Substitutions in a minibinder against a Pam3 gp18 domain protein

The target is the cyanophage baseplate Pam3 plug gp18 domain-containing protein from Bacillota.

Target sequence: MIDYISIEKNLIPYQFDIQLGGITFTSEINYNGEYDYFTIDLYKGEEVVLLGEKIVYGKPLFTTFLHLPIPPVLIVPLDLADEETRVTYENLNVKVFLYIIGDEPDAIQ

Starting binder sequence: SEREREITKRTIADAEDPVRLNARIIANLIVRVDALEKAGQTVELKKNQKILRVVQSNKKDFTATAAANKALLQ

All structures and outcomes here come from a structure prediction model, and real binding may differ.

1. V55W replaces a valine in the binder's second helix that rests against the target's Leu74 and Ile101. The variant is expected to be a weaker binder than the starting design, which remains the template. It cannot be placed on the target with confidence, so there are no reliable new contacts to read. Tryptophan is probably too bulky for a hydrophobic spot that accommodates valine.

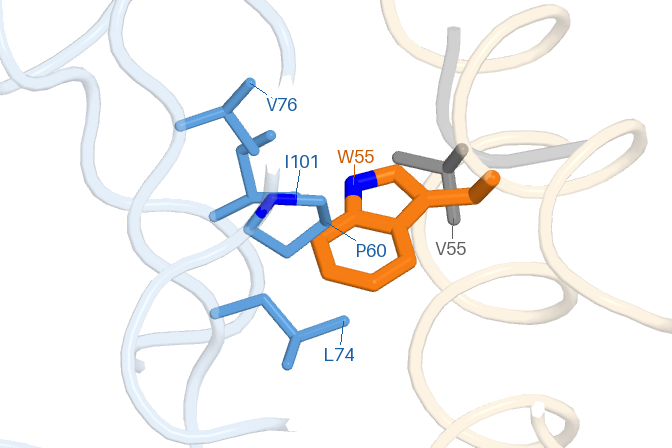
V55W near target Pro60, Leu74, Val76 and Ile101, with the old side chain in gray, the new one in orange and target residues in blue. Only one of the repeated predictions is pictured each time, with dashes for its possible hydrogen bonds; the description keeps to bonds found in a majority of the models.

2. T65D puts a negative charge in the second helix, where the binder's threonine only grazes target Thr64. Predicted binding is essentially unchanged, and the substitution is not kept. Aspartate makes the same marginal contact, while binder Val55 loses touch with target Ile101. Neither side chain at position 65 seems engaged enough to matter much.

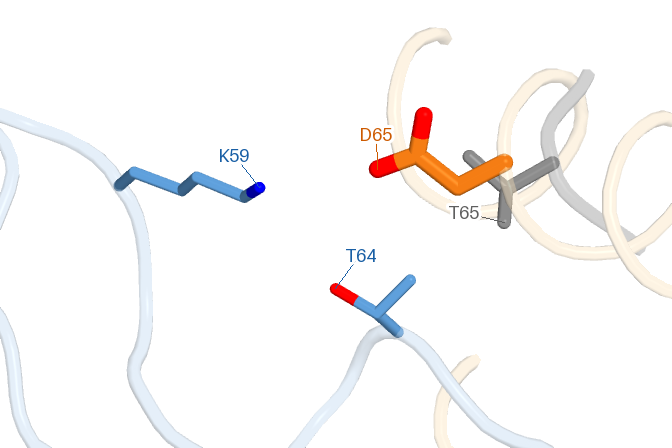
T65D beside the target's Lys59 and Thr64.

3. T8V exchanges a hydroxyl for a methyl group in the first helix, at a threonine that just brushes target Ile23. The variant ranks about level with the template, which stays. Valine finds no lasting contact. The binder shifts, bringing its Asp14 against target His67 and taking its Val55 off target Ile101, with no evident net benefit.

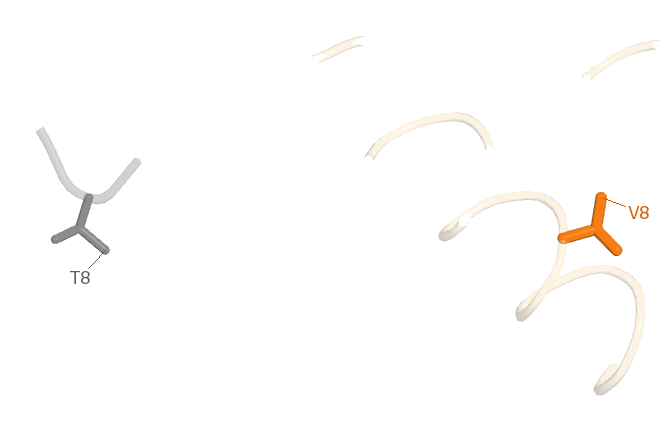
T8V with the old binder laid onto the new pose and no target residue close enough to draw.

4. R3H replaces an arginine near the binder's N terminus that forms a salt bridge with target Asp106. The substitution is predicted to be harmless, though it is not carried forward. Histidine has no stable partner on the target, so the bridge apparently contributes little. That is common for exposed charge pairs, which compete with water.

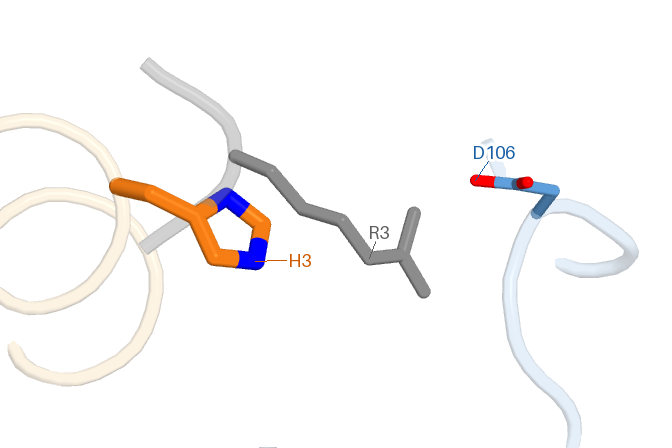
R3H shown with target Asp106.

5. K47Y puts an aromatic ring in the second helix, where the binder's lysine lies against target Ile2 and Leu80. Predicted affinity decreases, and the lysine stays. No dependable bound arrangement emerges for this variant. One possible explanation is that lysine's flexible hydrocarbon stem can follow this hydrophobic surface in a way that a rigid ring cannot.

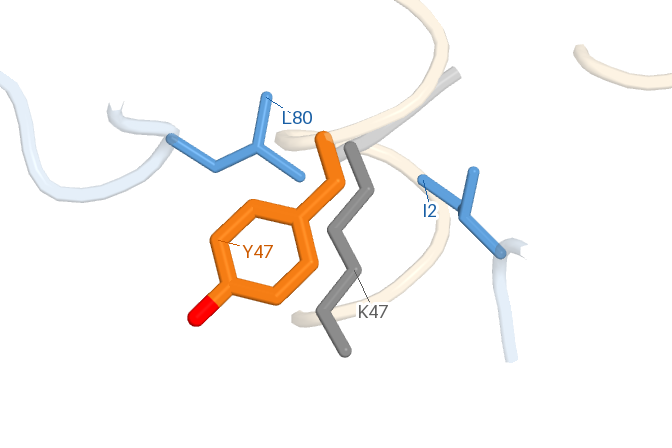
K47Y next to target Ile2 and Leu80.

6. P18L changes a first-helix proline that makes only glancing contact with target Thr63. This variant ranks higher and becomes the template. Leucine settles against target Thr63 and Ile70, and the binder repositions: its Arg10 meets target His67, its Leu21 and Ile25 reach target Asp103, and its Val55 leaves target Ile101. The gain may come from the added hydrophobic contact, from replacing a residue that restricts helix geometry, or from both.

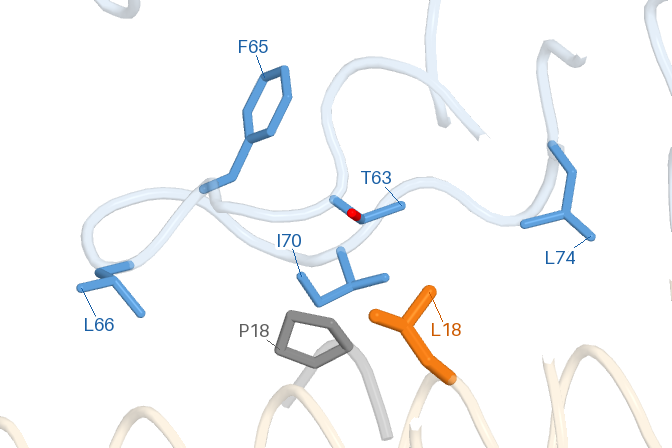
P18L among target Thr63, Phe65, Leu66, Ile70 and Leu74.

7. D14R reverses the charge of a first-helix residue that sits against target Ile70 in the new template. Predicted affinity increases greatly, and the substitution is carried forward with P18L. Arginine hydrogen bonds to the backbone of target Phe62, Phe65 and Ile70 while lying along Leu66 and Ile70. It probably suits this loop because its long stem covers hydrophobic side chains and its tip donates hydrogen bonds to backbone carbonyls, which aspartate cannot do. Binder Ile7, Thr11 and Asp17 also gain contacts with target His67, Leu66 and Pro72, respectively. Meanwhile, binder Leu18 gives up target Thr63 and Ile70, and binder Leu21 gives up target Leu74.

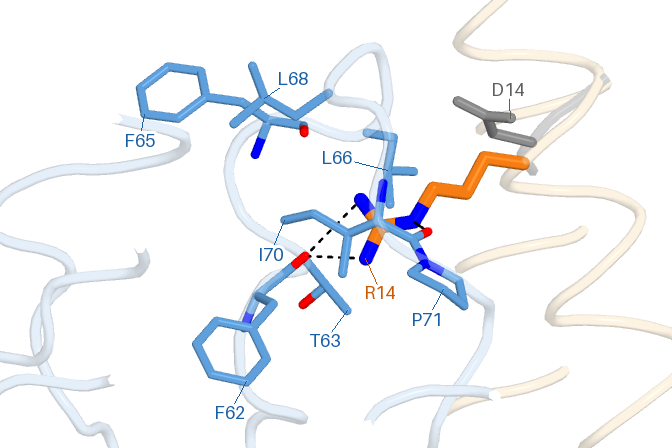
D14R with target Phe62, Thr63, Phe65, Leu66, Leu68, Ile70 and Pro71.

8. V31Y enlarges a first-helix residue that has no consistent contact with the target. Predicted binding stays about the same, so the template keeps valine. Tyrosine does not engage the target either. Elsewhere, binder Arg32 picks up target Ile108 and binder Arg14 loses its hydrogen bond to target Phe65. Extra bulk seems to offer little at a site outside the contact surface.

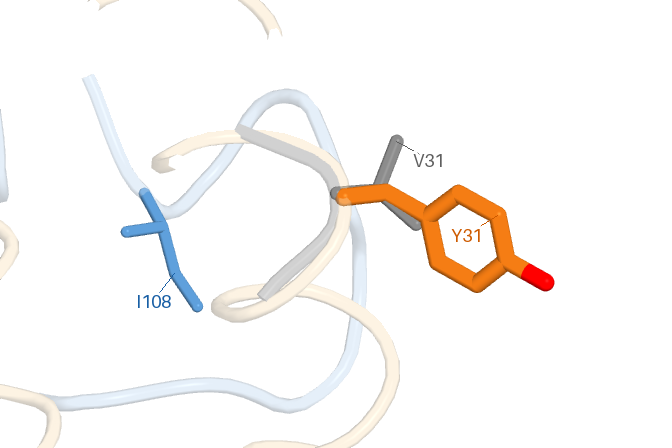
V31Y shown with target Ile108.

9. D17A trims a first-helix aspartate that leans on target Pro72. The variant is expected to be a much weaker binder and is set aside. Alanine only skims target Ile108, and binder Arg14 trades its backbone hydrogen bonds to target Phe62, Phe65 and Ile70 for bonds to His67 and Leu68. This suggests that Asp17 helps hold the arginine, roughly one helical turn away, in its favored position. A residue can matter more than its direct contacts imply.

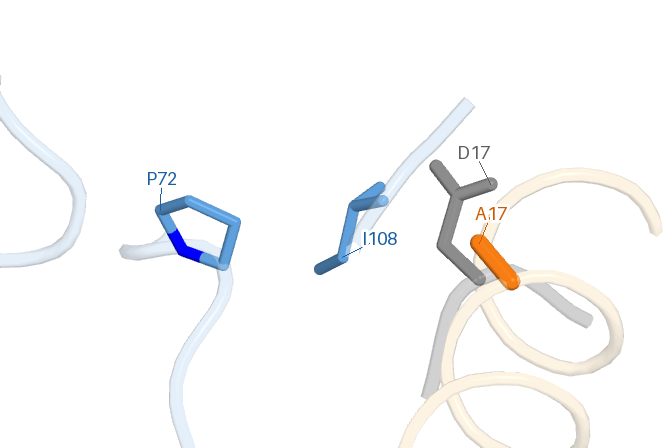
D17A with the target's Pro72 and Ile108.

10. K50A removes a second-helix lysine that hydrogen bonds to target Tyr57, contacts Leu80 and forms a salt bridge with Asp82. The loss is predicted to be harmless, and the template remains as it is. Alanine scarcely reaches target Leu80, but binder Arg53 now pairs with target Asp82, and binder Asn58 hydrogen bonds to the backbone of target Gly58. The neighboring arginine plausibly compensates for the missing charge.

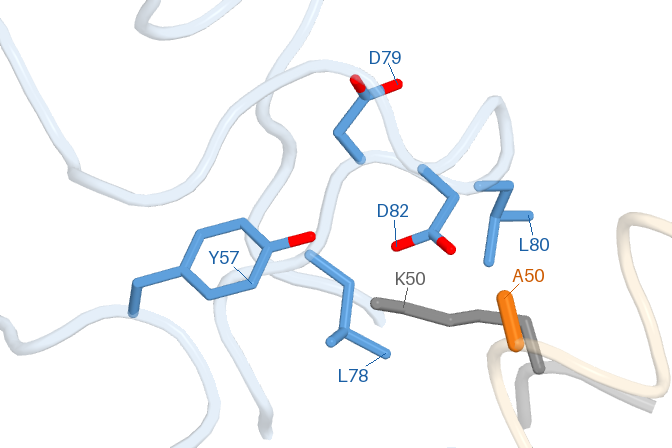
K50A near target Tyr57, Leu78, Asp79, Leu80 and Asp82.

11. R14V puts a short, branched side chain in place of the arginine that bonds to the backbone of target Phe62, Phe65 and Ile70 and covers Leu66 and Ile70. Predicted binding is reduced, so arginine is retained. Valine keeps only the Leu66 contact. Binder Asp17 and Leu18 also come away from target Pro72, and binder Ile25 from target Leu74. Hydrophobic contact alone appears unable to replace arginine's reach and hydrogen bonding.

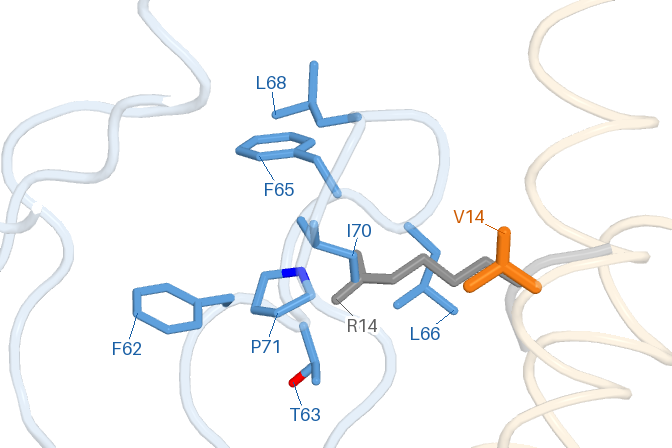
R14V beside target residues including Phe62, Phe65, Leu66 and Ile70.

12. N22S shortens a first-helix asparagine that lightly touches target Leu74. The substitution is predicted to be helpful and joins the template. Serine touches Leu74 just as lightly, and the gains appear on the other helix: binder Asn58 hydrogen bonds to the backbone of target Gly58, and binder Phe62 meets target Leu74. Serine's own contacts do not explain the result, although a smaller residue may let the second helix seat more closely.

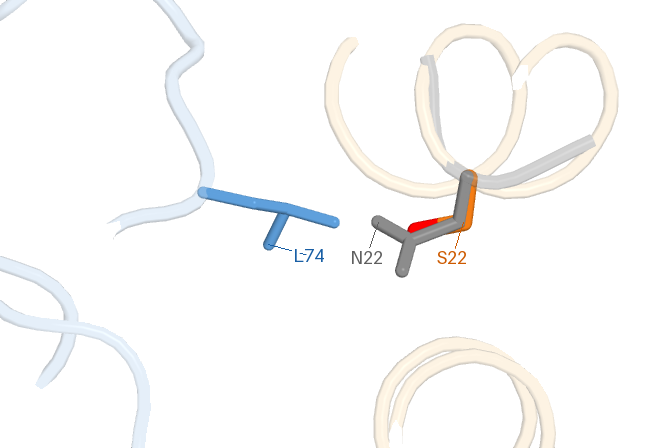
N22S next to target Leu74.

13. I51L moves the branch point of a second-helix side chain nestled against target Leu80 and Ile101. Predicted affinity holds steady, and isoleucine stays in the template. Leucine reaches the same partners, though binder Val55 loses its contact with target Leu74. This patch seems to accept either shape of a medium-sized aliphatic residue.

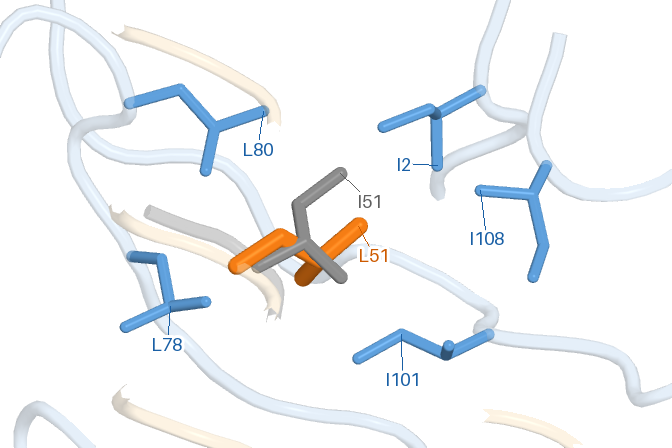
I51L among target Ile2, Leu78, Leu80, Ile101 and Ile108.

14. L29F introduces an aromatic ring at a first-helix leucine with no persistent target contact. The variant ranks alongside the template and is not adopted. Phenylalanine does reach target Ile101, and binder Ile51 gains a contact with target Ile2. The contacts do not explain why these additions bring no predicted benefit.

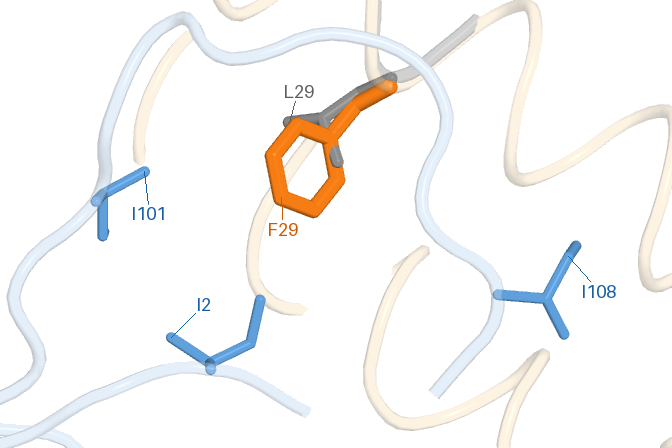
L29F with target Ile2, Ile101 and Ile108.

15. Q41R adds a positive charge to the loop between the binder's helices, where glutamine has no regular partner on the target. Predicted binding is unchanged, as is the template. Arginine also finds no partner, presumably because this part of the loop lies too far from the interface.

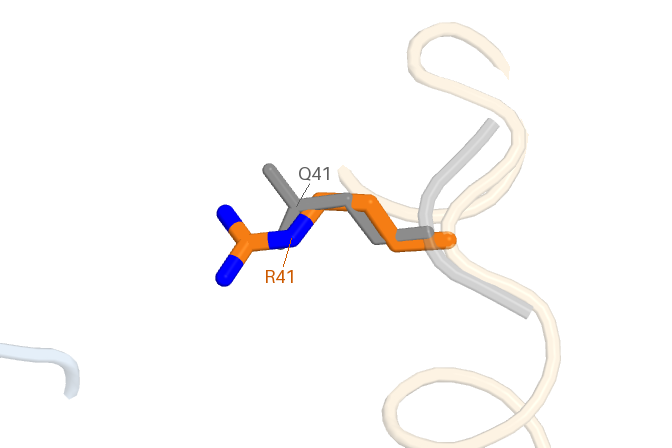
Q41R, with no target residue near enough to be drawn.

16. L29I swaps binder Leu29, which makes no sustained contact with the target, for its isomer. The variant is expected to bind about as well as the template, which keeps leucine. Isoleucine likewise stays out of the interface. Together with L29F, this suggests that the position is fairly indifferent to the shape of its hydrophobic side chain.

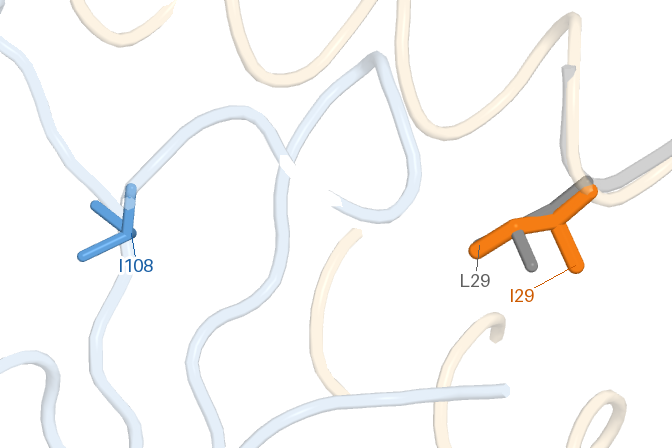
L29I shown with target Ile108.

17. K47F places phenylalanine at the second-helix lysine, which in this template rests on target Leu80. The substitution is predicted to be harmful and is dropped. The ring contacts target Leu80 and Ala81, but binder Arg14 loses its hydrogen bonds to target Phe62 and Phe65, and binder Asp17 separates from target Pro72. Since tyrosine also ranks lower here, a ring at this position may disturb how the whole binder sits, outweighing any local gain.

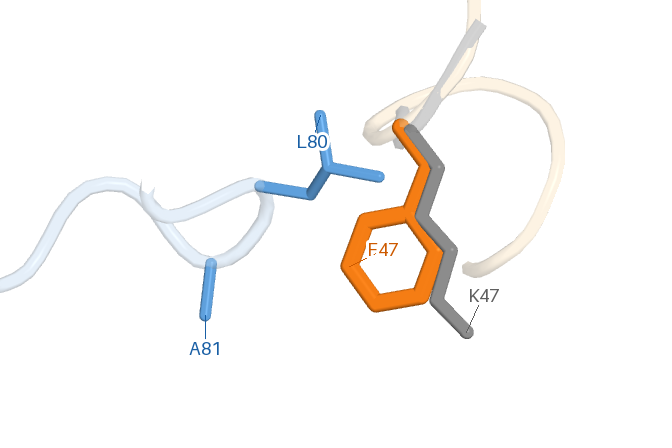
K47F beside target Leu80 and Ala81.

The best design overall is variant 12, which carries P18L, D14R and N22S. It is expected to be a much stronger binder than the starting design, and its interface is predicted with confidence.

Final binder sequence: SEREREITKRTIARAEDLVRLSARIIANLIVRVDALEKAGQTVELKKNQKILRVVQSNKKDFTATAAANKALLQ

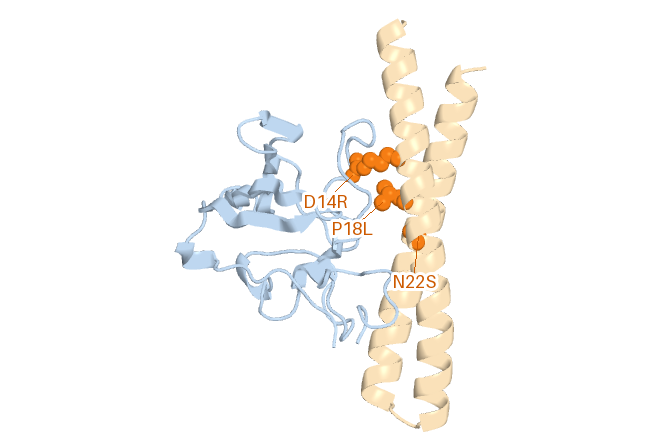
The whole final complex, with the target in pale blue, the binder in pale orange and the side chains that differ from the start as orange spheres.

Against this target, the predictions favor a binder that grips the loop running from target Phe62 to Pro72. The clearest preference is for arginine at binder position 14, where it combines backbone hydrogen bonds with hydrophobic contact. Aspartate at 17 rests on target Pro72 and appears to support that arrangement. Leucine is favored over proline at binder position 18, and the smaller serine over asparagine at 22, perhaps partly through their effects on how the helices sit.

The rest of the modelled interface is largely hydrophobic. Binder Leu21 and Ile25 cover the target around Pro72, Leu74 and Ile101, while binder Ile51, Val54, Val55 and Phe62 span target Leu80, Ile101, Leu78, Leu74 and Pro60. Aliphatic side chains of moderate size suit positions 51 and 55. Polar contacts from binder Arg24 and Asn28 to target Asp103, and from binder Asn58 to target Gly58, add to the interface, although no variant tests them directly.

The predictions disfavor aspartate or valine at binder position 14, alanine at 17, tryptophan at 55, and tyrosine or phenylalanine in place of the flexible lysine at 47. The substitutions tried at 3, 8, 29, 31, 41, 50 and 65 make little difference. Overall, they favor preserving the Arg14 hydrogen bonds and the close fit of both helices over adding bulk to gain a local contact.